Side-chain replacements in a minibinder against phosphopantetheine adenylyltransferase

The binder covered a patch of phosphopantetheine adenylyltransferase from a Flavobacteriales bacterium in which a helical face, partly hydrophobic and partly polar, lay beside two loops. All structures and outcomes here were computed rather than measured, with binding judged from predicted complexes.

Target sequence: MKIAVFPGSFDPLTLGHISIIEAGLKLFDKIIIAIGSNEQKKNMFPLSEREKMIQLNFKDNKNISIKSYKGLTVDFCERENAQHIIRGIRNSNDFNYEQSIAFMNYRLNDKIQTCFLPSTQEYAFISSSIVKEILLNKDTIDKLQLKKKLKPFLSRDVLNQII

Starting design, a 66-residue minibinder: MSAEEEFLAQLEEKRDFLRENGYDLDDPRIQRMTAAAIAAFRLDPELQDRFLEAFLNIIIENLPDR

A model of the two together, with the target as the first chain:
């Protein structure tokens, strides 16, 4: 059984994240969507809301579990008997950053290997940062306009939760 | 000064930054991260700046502030 961990803040869950999870399900038997819960990181959404976003999108999939964690990602992988980490790569800057993290994670535990999945062309422009910037200005536009601005980045379930 | 001595000095600067920001350098996970950075440097010294950055990023993203 091949178990992969997909770690992230999911703040919020985007169509980019969903695309990577769906691609990972074609390669691994199970995926653990691992929500980082480091209290020092300023997240726009509380952990419970981020969990709910993910649950709404994957609630009936037996091959997905959703867990929060603290501490080193490789230690979480070991506790979960996962030998793989999945990361999405949108561009060369993502790759350089993620390669450095993967090299360090391999030094920490050489039984855990990182798999890079490229974003498809339609999702390569999506980032949580863009979504957060739109939301920080939400009081300057009406709800219909806000929904239109966010629709290219978010699933229907996530949109309904945050608007 | 050798390349390794230079790397170790820069790594200590990053560890000092963590201490100044409330991290406990006696945390076994930070000790493991320090050893991992050194091992990574020895395998590929040309990427030293990237390992120093990754060292900080992993710790700040994943470990609690003290």
């Amino acid at each position: 059984m091949k178990i992969a961990v997909f770690p992230g803040s999911f703040d919020p869950l985007t169509l980019g994240h969903i695309s990577i999870i769906e691609a990972g399900l074609k390669l691994f038997d199970k995926i653990i969507i691992a929500i980082g819960s480091n209290e020092q990181k300023k997240n726009m959404f509380p952990l419970s809301e981020r969990e709910k976003m993910i649950q709404l999108n994957f609630k009936d999939n037996k091959n997905i579990s959703i867990k929060s964690y603290k501490g080193l990602t490789v230690d979480f992988c070991e506790r979960e008997n996962a030998q793989h980490i999945i990361r999405g790569i949108r561009n060369s800057n993502d790759f350089n950053y993620e390669q450095s993290i993967a090299f360090m994670n391999y030094r920490l535990n050489d039984k855990i290997q990182t798999c890079f999945l490229p974003s498809t062309q339609e999702y390569a422009f999506i980032s949580s940062s863009i979504v957060k910037e739109i939301l920080l200005n939400k009081d300057t536009i009406d709800k219909l306009q806000l929904k239109k601005k966010l629709k290219p980045f978010l699933s229907r379930d996530v949109l309904n939760q945050i608007i | 000064m050798s390349a390794e001595e230079e790397f170790l000095a820069q790594l200590e600067e990053k560890r000092d930054f963590l201490r100044e920001n409330g991290y406990d350098l006696d945390d076994p996970r930070i000790q493991r991260m320090t050893a991992a950075a050194i091992a990574a440097f020895r395998l590929d010294p040309e990427l030293q700046d990237r390992f120093l950055e990754a060292f900080l990023n992993i710790i700040i993203e994943n470990l609690p502030d003290r």

The binder's second helix lay against the target's Leu72, Asp75, Met104, Arg107 and Leu108. Its third helix ran along the target's helical face from Asn96 to Met104 and ended beside the target loop residues Asn38, Lys41 and Gly71. Each trial made one or more replacements in the incumbent, the best design so far, and was compared with it.

Trial 1. Carrying Y23Q, R29Y and M33Y, the predicted complex appeared far less stable than the incumbent's, and the set was dropped. In the binder, Arg29 and Met33 had both rested on the target's Leu72, Met33 had also reached its Leu108, and Tyr23 had grazed its Gln40. The variant could not be placed reliably. Two rigid rings may have fitted poorly where flexible chains had lain, though no single replacement could be blamed.

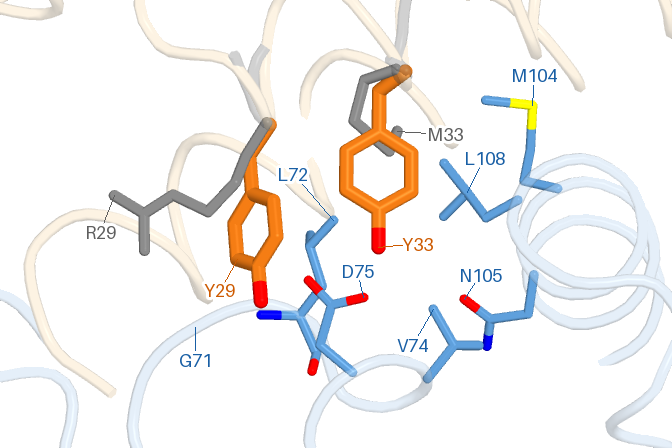
M33Y and R29Y laid onto the earlier pose near the target's Leu72 and Leu108, with old side chains gray, new ones orange and target residues blue. Throughout, dashed lines are the polar contacts of just the one model drawn; some don't hold up in repeat predictions, and the text doesn't count them.

Trial 2. Under I60L, E61M and D65E, predicted binding was far worse, and the incumbent stayed. At the end of the third helix, Ile60 and Glu61 had made backbone hydrogen bonds to the target's Asn38, and Glu61 a salt bridge with its Lys41. The binder's Asp65 had only brushed the target's Gln40. Methionine cannot form a salt bridge, but with no dependable pose the cause remained open.

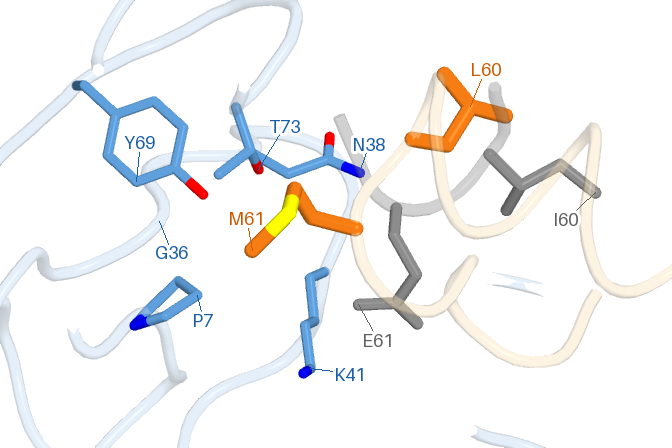
E61M and I60L with the target's Asn38 and Lys41.

Trial 3. The R50D, F51L and A54M mutant honestly looked like a large step backward in the prediction and was discarded. Along the third helix, Arg50 had hydrogen-bonded to the target's Gln99 and Asn96 backbone, Phe51 had covered its Phe103 and Met104, and Ala54 had sat against its Ser100. No trustworthy complex emerged. Reversing a charge, removing a ring and enlarging a small residue could each have spoiled this central stretch.

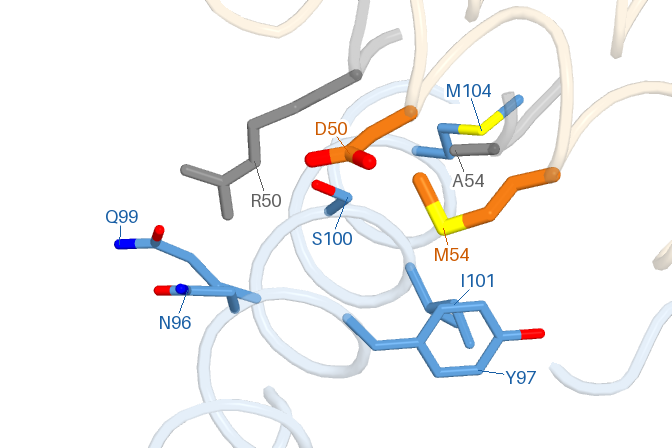
A54M and R50D with the target's Asn96, Gln99 and Ser100.

Trial 4. When A40E, F51W and E61H were introduced, predicted binding was greatly weakened, so none was kept. Glu40 formed a salt bridge with the target's Arg107 and touched its Phe103 and Met104, while Trp51 traded the target's Met104 for Ser100. His61 hydrogen-bonded to the target's Lys41 but lost the backbone bond to its Asn38. Contacts along the second helix also moved, from the binder's Ala37 and Leu43 toward Ala36 and Ala39. The new salt bridge apparently could not pay for these rearrangements.

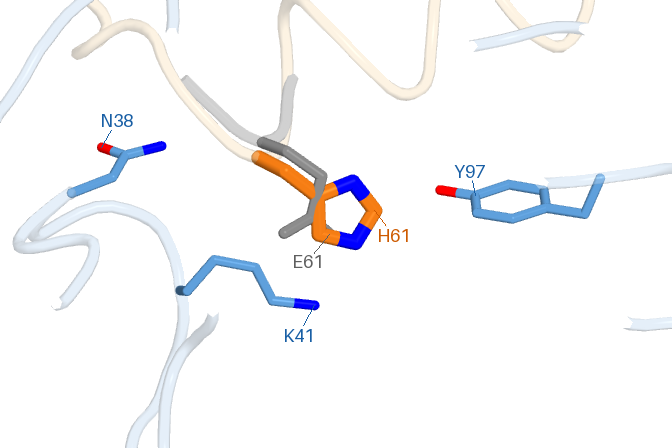
E61H with the target's Asn38, Lys41 and Tyr97.

Trial 5. With M33L, A36I and N62S, the modelled complex appeared much less stable, and the incumbent stood. Met33 had contacted the target's Leu72 and Leu108, Ala36 its Arg107 and Leu108, and Asn62 had bonded backbone to backbone with its Gly71. The variant's position was uncertain. A branched isoleucine may have been too bulky at position 36, but this trial did not isolate it.

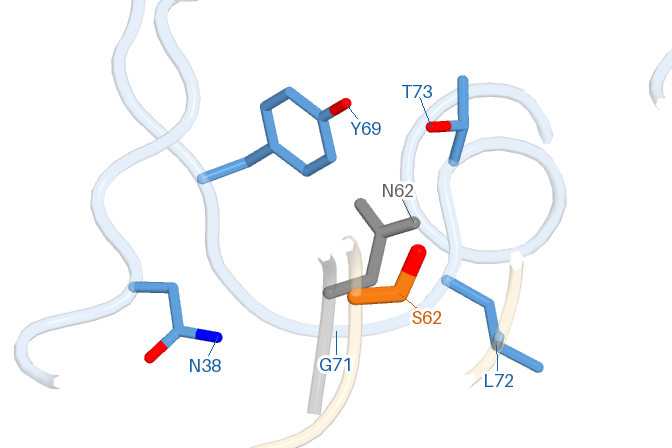
N62S with the target's Asn38, Gly71 and Leu72.

Trial 6. Under A36Y, F51W and P64T, computed binding was far worse, and the set was rejected. The binder's Pro64 had only skimmed the target's Asn38 and Gln40, whereas Ala36 and Phe51 had pressed against the target's helical face. No reliable pose was found. Larger rings at those two positions could plausibly have held the binder's helices away from the surface.

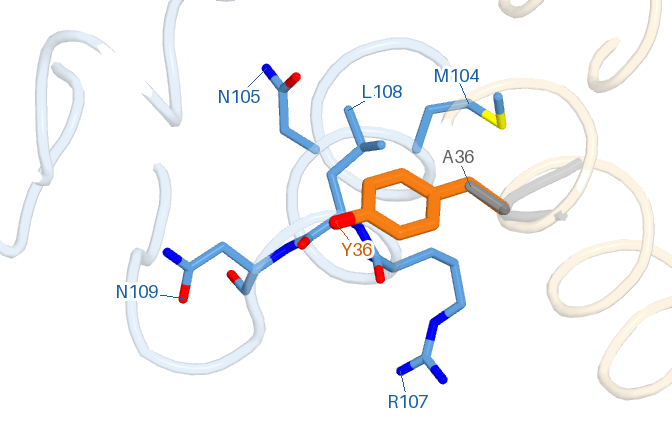
A36Y laid onto the earlier pose near the target's Met104, Arg107 and Leu108.

Trial 7. The E61D mutant looked like a wash in the prediction, and Glu61 stayed. Aspartate, one carbon shorter, kept the backbone hydrogen bond to the target's Asn38 but lost both the packing and the salt bridge with its Lys41. That ion pair therefore seemed to contribute little, as is common where water competes for the charges.

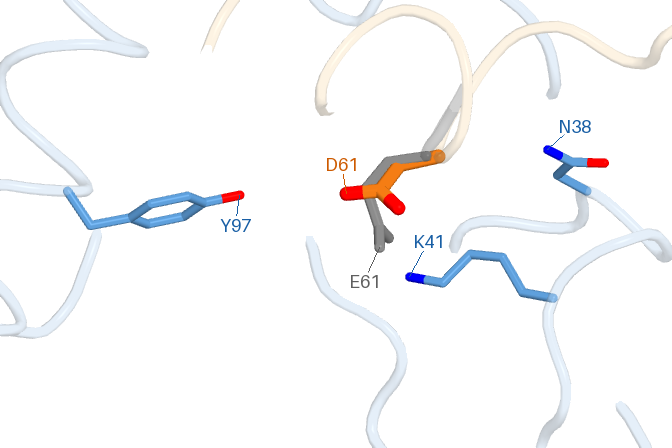
E61D with the target's Asn38, Lys41 and Tyr97.

Trial 8. When R29M was introduced, predicted binding was sharply weakened, and Arg29 was retained. This second-helix arginine had leaned on the target's Leu72, and the variant had no convincing placement. Methionine ought to suit a leucine neighbour, so that contact did not explain the loss. Arginine's charge may have mattered, which would also fit trial 1.

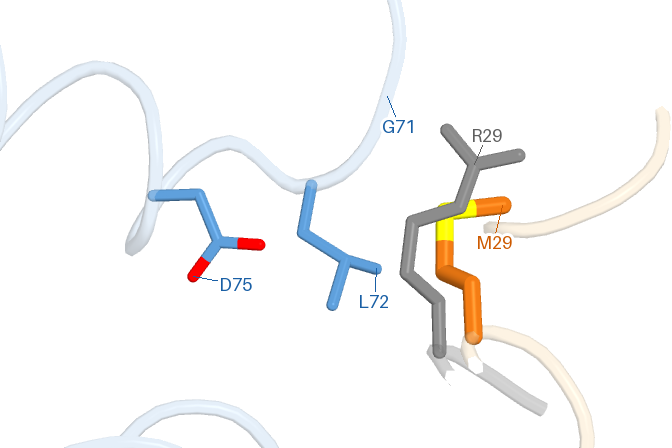
R29M with the target's Gly71, Leu72 and Asp75.

Trial 9. Carrying A36G, the predicted complex appeared far less stable, and the replacement was dropped. Ala36 had nestled against the target's Arg107 and Leu108, and without its methyl group no firm pose was obtained. Glycine probably cost both packing and helix stability. Together with the isoleucine and tyrosine variants, this suggested a narrow size preference.

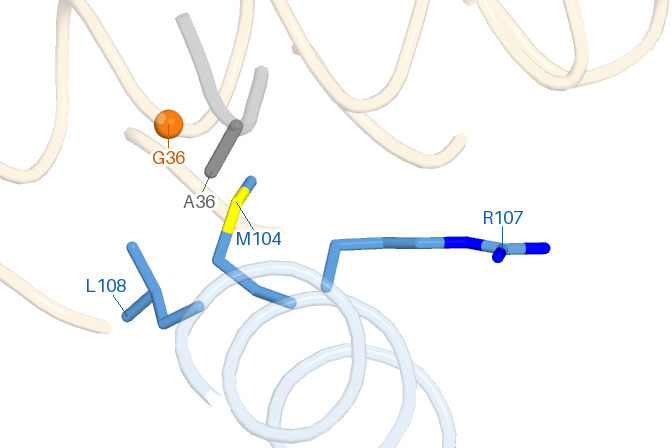
A36G with the target's Met104, Arg107 and Leu108.

Trial 10. Under L43I, E61D and N62Y, expected binding was much worse, and the incumbent remained. Leu43 had lain against the target's Arg107, and Asn62 had held the backbone bond to its Gly71. The new contacts could not be established. Since E61D alone had been neutral, suspicion fell on the altered branching at position 43, the large ring at 62, or the combination.

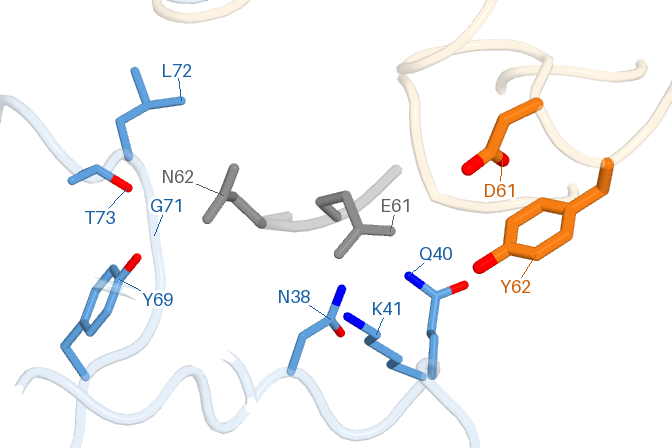
N62Y and E61D laid onto the earlier pose near the target's Asn38, Lys41 and Gly71.

Trial 11. Frankly, the A39R mutant looked like a long step backward in the model, and it was not kept. Ala39, on the second helix, had made only glancing contact with the target's Arg107, and the variant found no credible pose. A long, positive side chain beside that arginine may have caused repulsion or crowding.

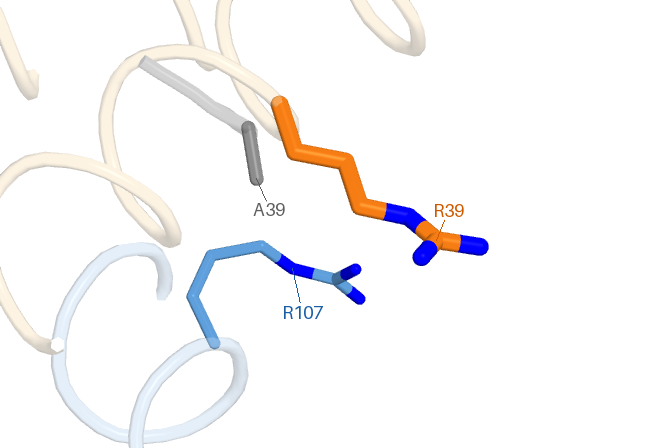
A39R laid onto the earlier pose near the target's Arg107.

Trial 12. When I58L was introduced, modelled binding was greatly weakened, so Ile58 stayed. Isoleucine had reached from the third helix to the target's Ile101 and Met104, but leucine kept only Met104, and the binder shifted. Hydrogen bonds from Arg50 to the target's Gln99, and from the Ile60 and Glu61 backbones to its Asn38, disappeared. New contacts from Met33 to the target's Met104 and from the Glu61 backbone to its Lys41 evidently did not compensate. Shape seemed to matter even at equal size.

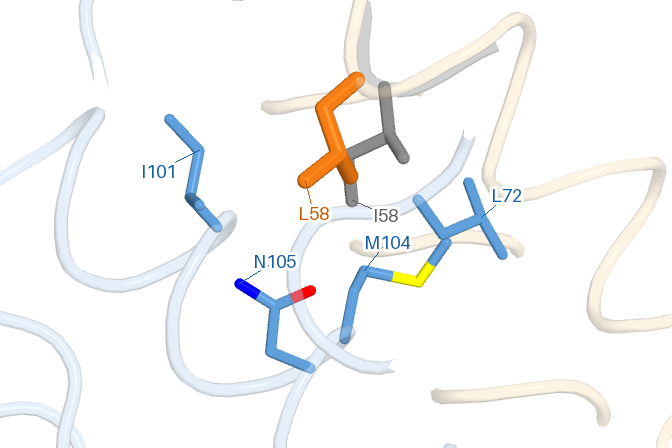
I58L with the target's Ile101 and Met104.

Trial 13. Carrying D65P, the predicted complex appeared more stable, and this variant became the incumbent. In the binder's terminal loop, Asp65 had scarcely reached the target's Gln40, whereas proline settled against it. Proline also restricts the backbone, so it may have reduced the cost of ordering the loop on binding.

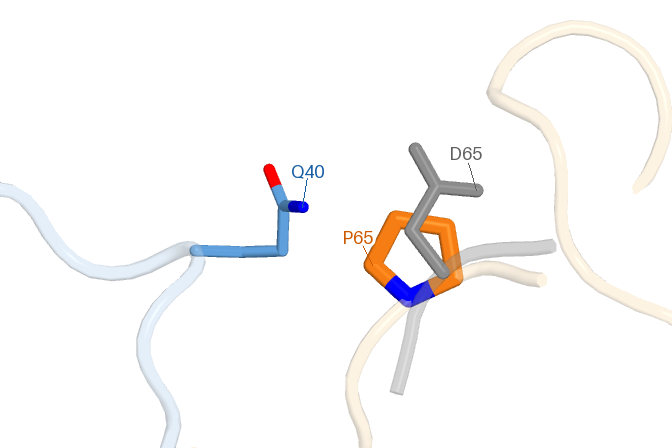
D65P with the target's Gln40.

Trial 14. Under E53R, I58M and L63V, predicted binding was essentially unaffected, and the set was not adopted. Arg53 gained a contact with the target's Tyr97, and Met58 preserved those with its Ile101 and Met104. Val63 lost leucine's packing against the target's Gly71, while the binder's Met33 exchanged the target's Leu72 for Met104. Gains and losses may have cancelled, or all may have been small.

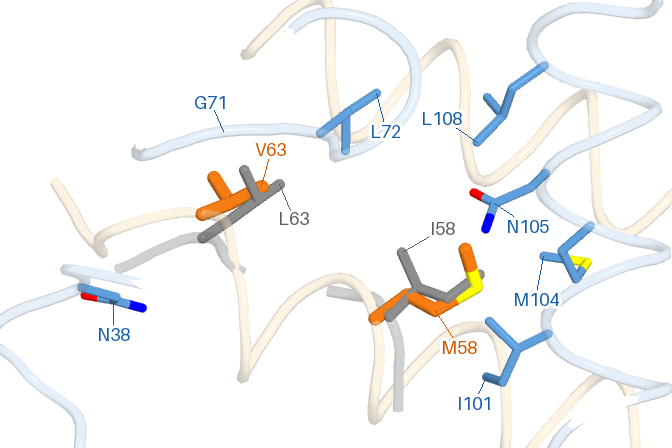
I58M and L63V with the target's Gly71, Leu72, Ile101 and Met104.

Trial 15. The R50E, N57K and L63K mutant looked like a major predicted setback and was discarded. In the incumbent, Arg50 had hydrogen-bonded to the target's Asn96, Gln99 and Ser100, Asn57 had touched its Tyr97, and Leu63 its Gly71. The variant gave no reliable arrangement. Glutamate, like aspartate in trial 3, cannot replace arginine as a hydrogen-bond donor, though the two lysines may also have contributed.

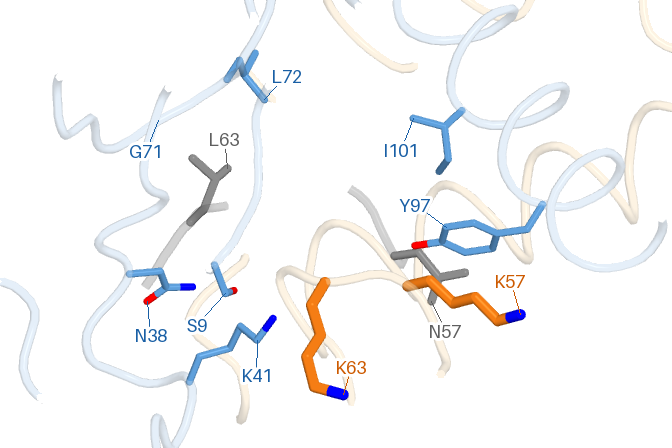
L63K and N57K laid onto the earlier pose near the target's Lys41, Gly71 and Tyr97.

Trial 16. When Q48A, I58M and N62A were introduced, predicted binding was improved, and all three were carried forward. Ala62 kept the backbone bond and packing with the target's Gly71 and added its Leu72. Met58 held the target's Ile101 and Met104, while position 48 made no steady contact before or after. The binder's Met33 gained the target's Met104, and Leu63 swapped contact with the target's Gly71 for a backbone bond to its Asn38. A closer fit around positions 58 and 62 was plausible, but credit belonged to the set.

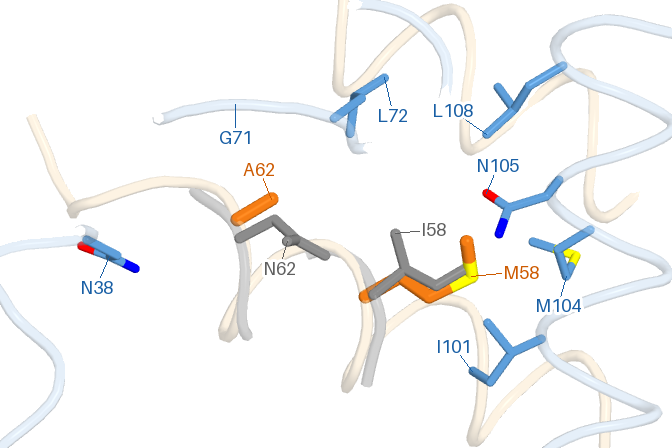
N62A and I58M with the target's Gly71, Leu72, Ile101 and Met104.

Trial 17. Carrying A9V, D44H and P64E, the modelled complex appeared far less stable, and the incumbent was kept. The binder took a different pose, although position 9 in its first helix and position 44 in a loop had no steady target contact in either design. Glu64 lost proline's faint touch on the target's Asn38 and Gln40. These contacts hardly explained so large a loss, which may have arisen in the binder's own conformation.

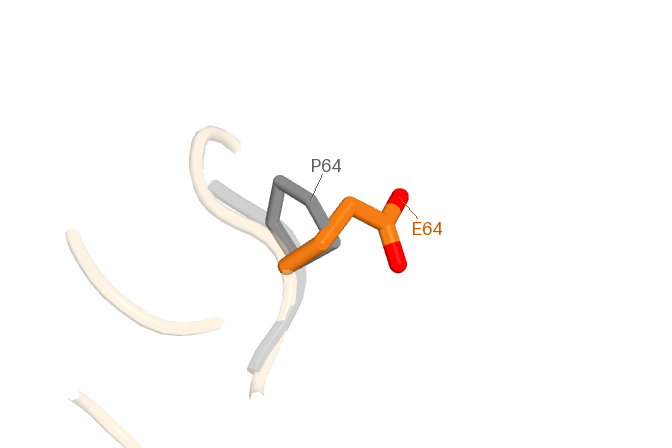
P64E, with the old binder laid onto the new pose and no target residue close enough to be drawn.

The best design came from trial 16 and carried Q48A, I58M, N62A and D65P. It was predicted to bind far better than the starting design, with a confidently modelled interface.

Final sequence: MSAEEEFLAQLEEKRDFLRENGYDLDDPRIQRMTAAAIAAFRLDPELADRFLEAFLNMIIEALPPR

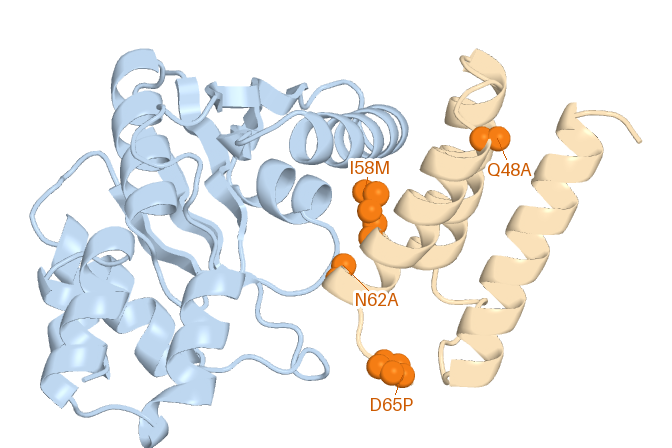
The whole final complex, with the target pale blue, the binder pale orange and side chains that differ from the start as orange spheres.

The predictions favored a hydrophobic centre in which the binder's Met33, Phe51 and Met58 covered the target's Leu72, Ile101, Phe103, Met104 and Leu108. Position 58 accepted isoleucine or methionine, both of which reached the target's Ile101, but not leucine. Alanine was favored at binder positions 36 and 39, beside the target's Arg107, and perhaps at 54 and 62, which changed only alongside other replacements.

Around that centre, the models favored the binder's Arg29 by the target's Leu72, and probably Arg50 as a donor to its Asn96, Gln99 and Ser100. The binder's tail did best with backbone bonds to the target's Asn38 and Gly71 and with Pro65 against its Gln40, while the salt bridge to the target's Lys41 appeared dispensable. The predictions argued against methionine at binder position 29, glycine at 36 and arginine at 39, and, less certainly, against acids at 50 and bulkier rings at 33, 36, 51 or 62.